Designing a minibinder against a bacterial P-II family nitrogen regulator, mutation by mutation

Our target is a P-II family nitrogen regulator from bacteria, and our binder is a minibinder of 94 residues.

The target sequence: MSKLKLVVIILNKEEFLDELLEGFLELDVRGATVIDSVGMGQLIANVPIFGGLRSLMSGARPYNKTILTVVDEEKIKPIIDVFEQICGCLDDPGSGLVFVLPVDYARGLQDKALS

The starting binder: GKPPKDMTRAELREYFGNKIKNAKEKFVRSQKQLKKDIKEAKKLLASFKENSENALFAKELVEALKGKKERKKKVLPIILKLHEDMLEMYLAAQ

The two are predicted to dock like this:
């Protein structure tokens, strides 16, 4: 019996969101939640000392997306592979972050969560 | 539907063959729609005074749509290879 995992993806290159989600659908990843987020480095860059007046005038805006999906463990490697092929190698600066957590219990997993 | 791990070899080939066919068809439709969207965004740009706020927005829209069109071109072979690799993986597990 496959074990459930929570995949957390920090997507810095937000322009690739649609393509990444399409790749997940091709892997039969049926549900994902997308949250607007900002990383600590982005907040530091927007501080007046480092970010300048323009950053203050533009206001607080999300600089990345956080994607949450609960999947069978067998999909972990394909998901990471798809991410790296579409968005760039995770070892490259600014590509993002992917980490995985065990899920002890879940309900509400639907075949058509994205429809 | 039936998960790929439970499919026969013939079913696997048909399943992933259909995935490849559908990905190509979706790509063609998306390129056609993006071409139309870019044309309309350029018309919008041409309707505004040069360097107005509206013209700057329209320029950004044109460039964003062009970028999306190019990204989908780069991504298509990745998706096709994904399906080919997954097919080989499931066939090898038989």
């Amino acid at each position: 019996m496959s074990k459930l995992k929570l995949v957390v993806i920090i997507l810095n290159k937000e322009e690739f969101l649609d393509e990444l989600l399409e790749g997940f659908l091709e892997l039969d990843v049926r549900g994902a939640t997308v949250i607007d987020s900002v990383g600590m480095g982005q907040l530091i860059a927007n501080v007046p000392i480092f970010g300048g007046l323009r950053s203050l005038m533009s206001g607080a805006r999300p600089y990345n997306k956080t994607i949450l999906t609960v999947v069978d463990e067998e999909k972990i490697k394909p998901i990471i592979d798809v991410f790296e092929q579409i968005c760039g190698c995770l070892d490259d600066p600014g590509s993002g972050l992917v980490f995985v957590l065990p899920v002890d219990y879940a309900r509400g997993l639907q075949d058509k969560a994205l429809s | 539907g039936k998960p790929p791990k439970d499919m026969t070899r013939a079913e696997l080939r048909e399943y992933f063959g259909n995935k490849i066919k559908n990905a190509k068809e979706k790509f063609v439709r998306s390129q056609k729609q993006l071409k139309k969207d870019i044309k309309e965004a350029k018309k919008l740009l041409a309707s505004f005074k040069e360097n107005s706020e509206n013209a700057l927005f329209a320029k950004e829209l044109v460039e964003a749509l062009k970028g999306k069109k190019e990204r989908k071109k780069k991504v298509l072979p990745i998706i096709l290879k994904l399906h080919e690799d997954m097919l080989e993986m499931y066939l090898a597990a038989q």

Every structure and every verdict on binding in this talk comes from a computed prediction of the interface, and none of it has been measured in a laboratory.

The first trial makes one mutation, leucine 82 to alanine, in the binder's second helix. It is predicted to strengthen binding by a large margin, so alanine 82 is carried forward in the new incumbent. In the starting model, the binder's Leu82 sits against the target's Leu27 and Val82. The shorter Ala82 touches the target's Pro78 instead, and the whole binder settles into a shifted pose. Around it, Lys68 gives up a salt bridge with the target's Asp18 and rests against Glu19, while Arg71 trades contacts at Glu15 for one with Ile86. A likely reason is size: the smaller side chain lets the helix sit differently on the target.

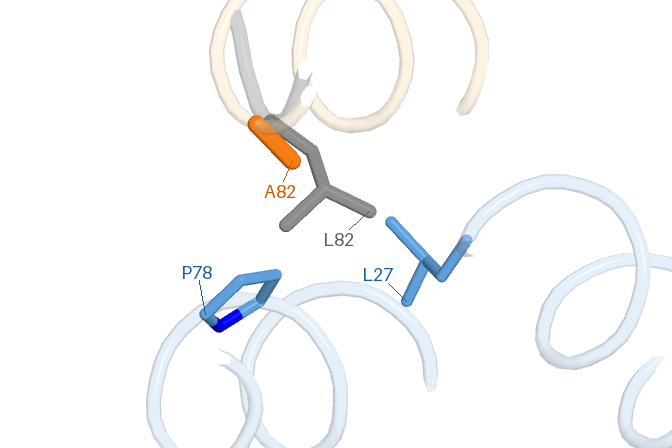
Leucine 82 to alanine, with the old binder laid onto the new pose: old side chain gray, new one orange, and the target's Leu27 and Pro78 blue. Here and below, any dashes link polar atoms that lie close in one sampled model; the description keeps to bonds found in a majority of the models.

The second trial pairs two mutations further along the same helix, methionine 86 to glutamine and methionine 89 to lysine. Together they are predicted to be harmless, ranking level with the incumbent, which stays as it is. At position 86, both the methionine and the glutamine only graze the target's Glu74 and Lys75. At 89, methionine lies against Glu74, and lysine forms a salt bridge with that same residue. Perhaps one kind of contact simply stands in for another here, greasy for charged.

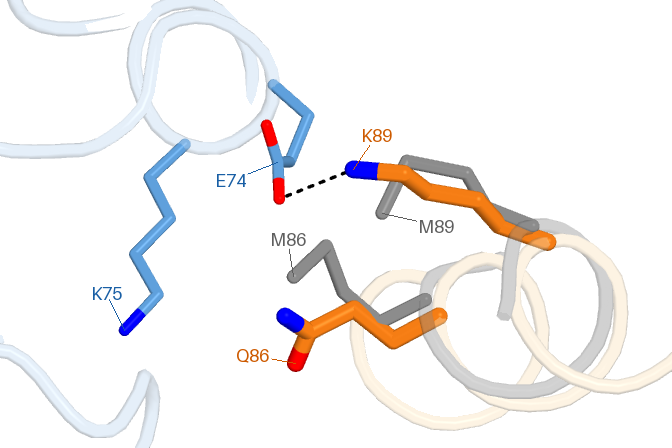
Methionine 86 to glutamine and methionine 89 to lysine, beside the target's Glu74 and Lys75.

Next come lysine 68 to threonine and lysine 74 to leucine, again in helix 2. The pair ranks worse, and the incumbent is kept. The contacts alone don't predict that. Thr68 still touches the target's Glu19 and adds a hydrogen bond to it, Leu74 still covers Gln85 as Lys74 did, and the binder's Tyr90 even picks up a hydrogen bond to Glu74. What the binder does lose is two positive charges, which may matter beside a target surface rich in acids. This trial cannot say which of the two mutations is responsible.

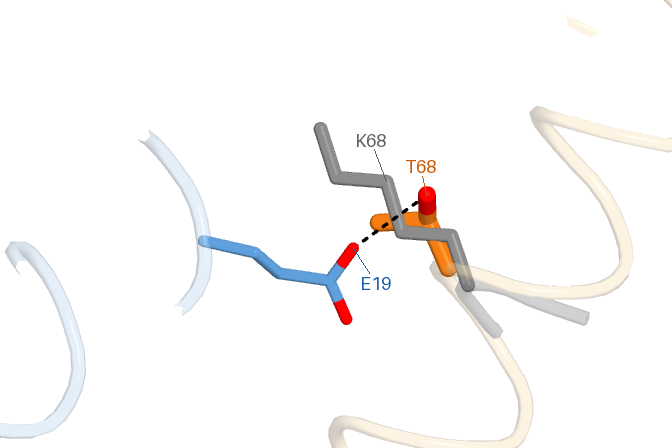
Lysine 68 to threonine, beside the target's Glu19.

The fourth trial combines proline 3 to serine, in the loop at the start of the binder, with isoleucine 78 to histidine in helix 2. Predicted affinity is about the same, so neither is adopted. Residue 3 has no lasting contact as proline, and as serine it only brushes the target's Asp111 and Ala113. Ile78 is busier, lying across Pro78, Asp81, Val82 and Gln85. His78 keeps Asp81 and Gln85, adding a hydrogen bond to the latter, but lets go of Pro78 and Val82. The new polar contact may make up for the lost greasy ones.

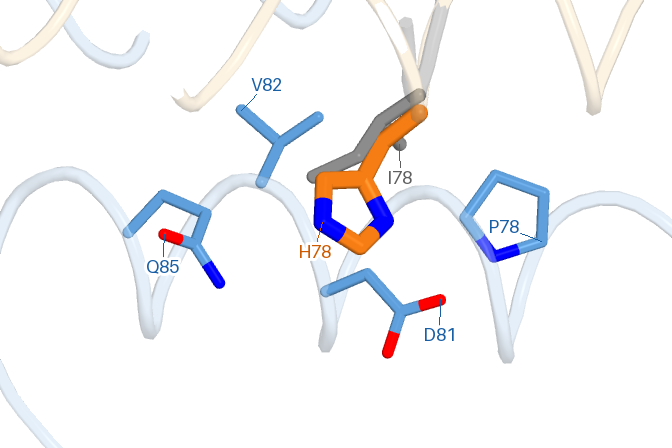
Isoleucine 78 to histidine, beside the target's Pro78, Asp81, Val82 and Gln85.

Now a single mutation, glutamate 84 to alanine. It is predicted to be harmless and changes nothing in the ranking, so the incumbent keeps its glutamate. Neither side chain makes a steady contact with the target, although position 84 lies in the helix that supplies much of the interface. A residue that touches nothing on the target has little to lose when it is trimmed.

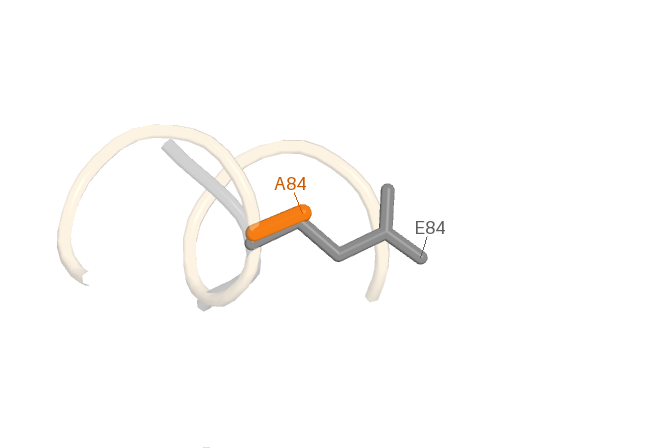
Glutamate 84 to alanine, with no target residue close enough to be drawn.

The sixth trial joins alanine 23 to serine, in helix 1, with alanine 82 to leucine, in helix 2. The pair is predicted to weaken binding severely, and the incumbent stands. Ser23 gains a hydrogen bond to the target's Glu26, where Ala23 had only grazed it. Leu82 returns to the target's Leu27 and Val82, and the pose shifts again: Lys68 recovers its salt bridge with Asp18, Arg71 goes back to Glu15, and Lys26 loses its salt bridge with Glu22. These are largely the contacts of the starting design. Since the first trial tested position 82 alone, in the opposite direction, the leucine is the likelier culprit, though the serine's share is unknown.

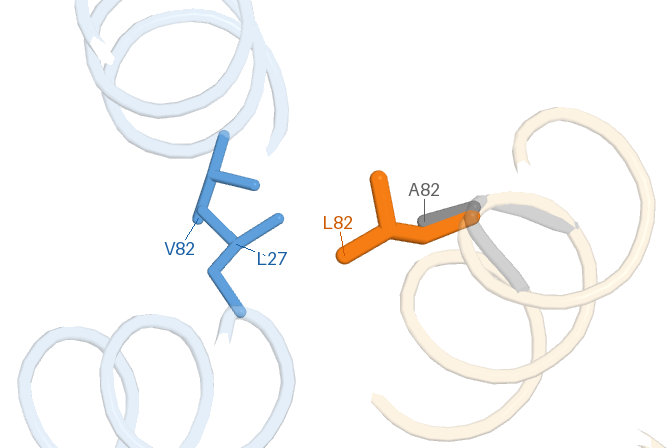
Alanine 82 to leucine, with the old binder laid onto the new pose, beside the target's Leu27 and Val82.

Staying with helix 1, the next trial changes lysine 26 to histidine. It ranks no better and no worse, and the incumbent keeps its lysine. Lys26 lies against the target's Glu22 and Glu26 and forms a salt bridge with Glu22. His26 gives that up and just grazes Glu26. On charge alone we might expect a penalty, so the level result suggests that this salt bridge, at the edge of what the model rewards, contributes little by itself.

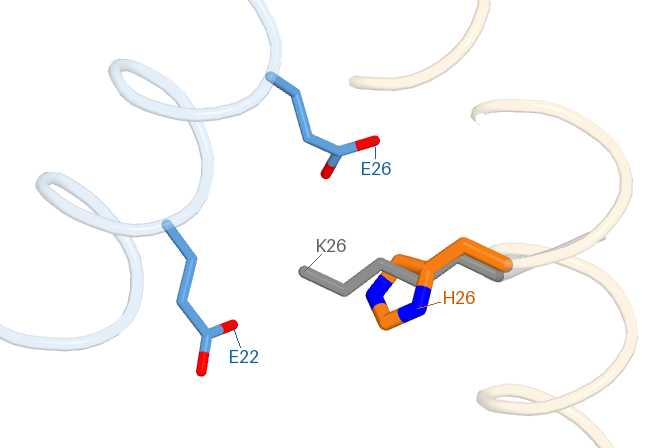
Lysine 26 to histidine, beside the target's Glu22 and Glu26.

The eighth trial takes methionine 89 to isoleucine. Predicted affinity barely moves, and the methionine stays. Both side chains rest against the target's Glu74. They are both greasy and of broadly similar size, which probably explains why the model hardly distinguishes them.

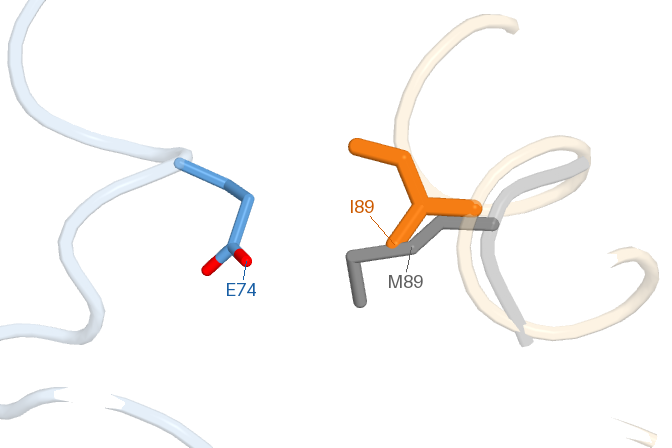
Methionine 89 to isoleucine, beside the target's Glu74.

Then two histidines arrive together: lysine 26 to histidine and alanine 82 to histidine. This pair is predicted to bind better, and both mutations are carried forward into a new incumbent. His26 now makes a hydrogen bond to the target's Glu22 in place of lysine's salt bridge. His82 reaches Leu27 and Lys75 as well as Pro78, the one residue Ala82 touched. Histidine 26 alone made no difference earlier, so the gain probably comes from His82, whose larger ring covers more of the target, or from the two acting together. Histidine 82 has not been tried alone, so we can't separate those possibilities.

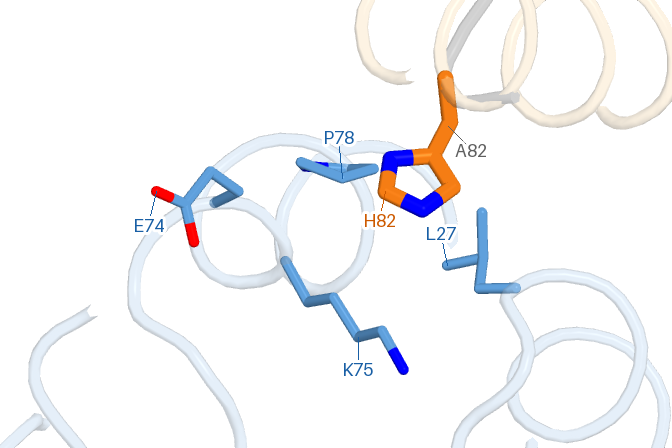
Alanine 82 to histidine, beside the target's Leu27, Glu74, Lys75 and Pro78.

On this new background, lysine 74 becomes asparagine. The mutation is predicted to be harmless, and the incumbent is unchanged. Lys74 lies against the target's Gln85, and so does the shorter, uncharged Asn74. Neither the length nor the charge of the lysine seems to count for much here.

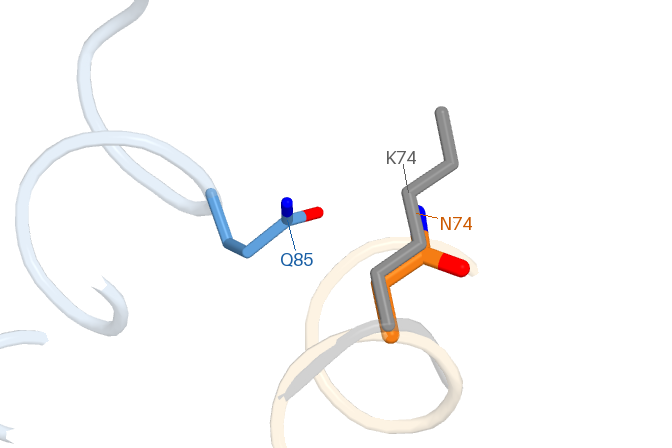
Lysine 74 to asparagine, beside the target's Gln85.

The next trial moves to helix 1 with alanine 10 to glutamate and lysine 19 to arginine. The pair ranks level with the incumbent, which stays in place. Position 10 has no steady contact with the target before or after. Lys19 forms a salt bridge with the target's Asp28, while sitting uncomfortably near the like charge of Arg30. Arg19 does the same on both counts and also lies against Asp28. Swapping one positive side chain for another preserves the main attraction, which fits the flat result.

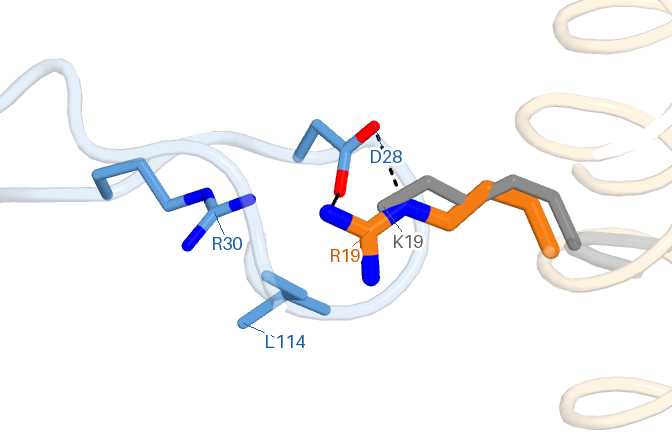
Lysine 19 to arginine, beside the target's Asp28, Arg30 and Leu114.

Back in helix 2, valine 75 is cut to alanine. This ranks worse, and the valine is kept. Val75 rests against the target's Ile86, a greasy partner for a greasy side chain. Ala75 loses that contact and only skims Gln85. The likely cost is the buried greasy contact that the smaller side chain cannot reach.

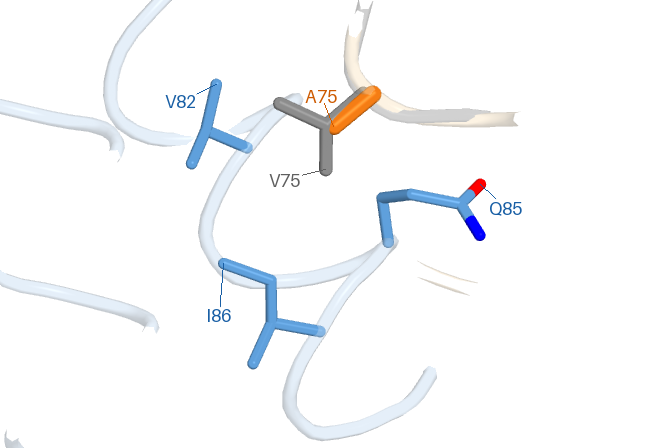
Valine 75 to alanine, beside the target's Val82, Gln85 and Ile86.

Tyrosine 15 to leucine, in helix 1, is tried along with methionine 86 to valine, in helix 2. The two are predicted to be harmless together, and neither is adopted. Tyr15 only grazes the target's Asp28, and Leu15 makes no steady contact. Met86 lies against Glu74, and Val86 loses it. The model seems to treat both as marginal contacts, since losing them together changes so little.

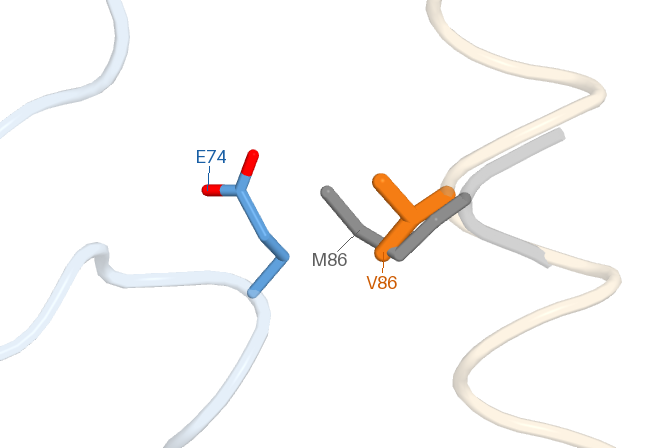
Methionine 86 to valine, beside the target's Glu74.

Another pair follows: lysine 19 to asparagine and arginine 71 to tyrosine. Predicted affinity is lower, and the incumbent remains. Asn19 loses the salt bridge with the target's Asp28 and merely grazes it. Tyr71 still covers Phe16 and Ile86 and touches Glu19, but Arg71's salt bridge with Glu19 is gone. The binder compensates in part, with Tyr15 hydrogen bonding to Asp28 and Lys68 forming a salt bridge with Glu19. Losing two positive charges opposite acids is a reasonable explanation, but the trial doesn't divide the blame.

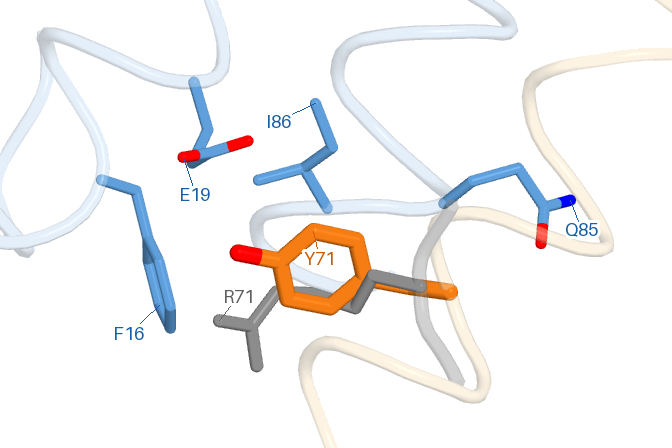
Arginine 71 to tyrosine, beside the target's Phe16, Glu19, Gln85 and Ile86.

Position 74 returns with lysine 74 to tyrosine. It ranks about the same, and the lysine stays. The bulky aromatic ring lies against the target's Gln85, just as lysine and asparagine do. Side chains this different giving the same result suggests a tolerant spot.

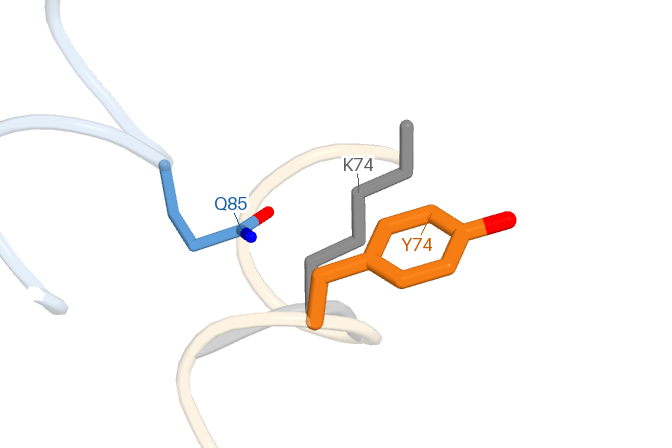
Lysine 74 to tyrosine, beside the target's Gln85.

Tyrosine 15 to leucine now meets valine 75 to alanine. Together they are predicted to weaken binding, and the incumbent holds. Leu15 again drops the slight touch on the target's Asp28, Ala75 again trades Ile86 for a graze of Gln85, and Lys19 moves away from the like charge of Arg30. Valine 75 to alanine ranked worse by itself, so it is enough to account for this result.

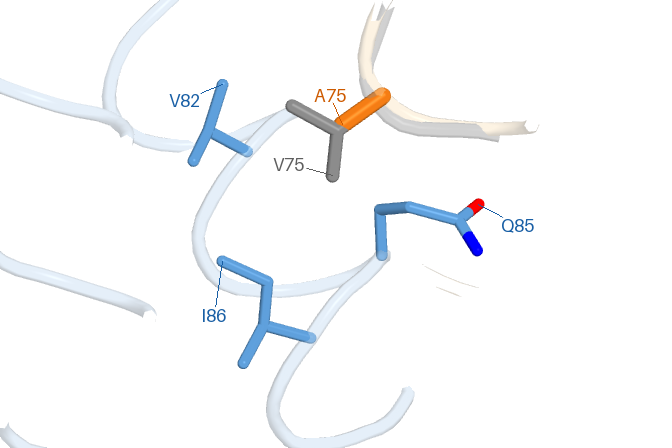
Valine 75 to alanine, beside the target's Val82, Gln85 and Ile86.

That was the last trial. The best design overall is the incumbent from the ninth, the starting binder with histidine at 26 and at 82, and it is predicted to bind far better than the start.

The final binder: GKPPKDMTRAELREYFGNKIKNAKEHFVRSQKQLKKDIKEAKKLLASFKENSENALFAKELVEALKGKKERKKKVLPIILKHHEDMLEMYLAAQ

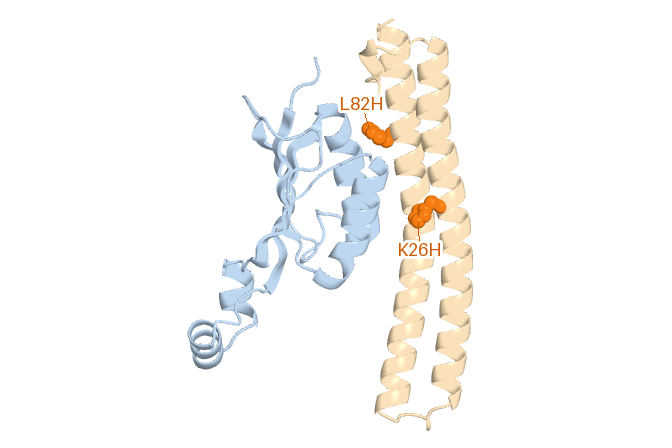
The whole final complex, target pale blue and binder pale orange, with the side chains that differ from the start as orange spheres.

So what does this target want? The predictions favor a helix 2 that fits closely without crowding. Position 82 matters most: leucine ranks far below alanine, and histidine looks better still, at least alongside histidine 26. Position 75 needs a greasy side chain big enough to reach the target's Ile86, so avoid alanine there.

The target also presents acids, Glu19, Glu22 and Asp28, and the binder meets them with Arg71, Lys72 and Lys19. The predictions favor keeping positive charge at 19 and 71, and probably at 68, though the losses there came only in pairs. Arginine serves as well as lysine at 19. Lys72 was never tested.

Elsewhere there is freedom. Position 74 accepts asparagine or tyrosine, 89 accepts lysine or isoleucine, and 78 appears to accept histidine. Positions 15 and 86 tolerate change, and 84 makes no steady contact at all. Those are places to tune other properties, while 75 and 82 deserve the most care.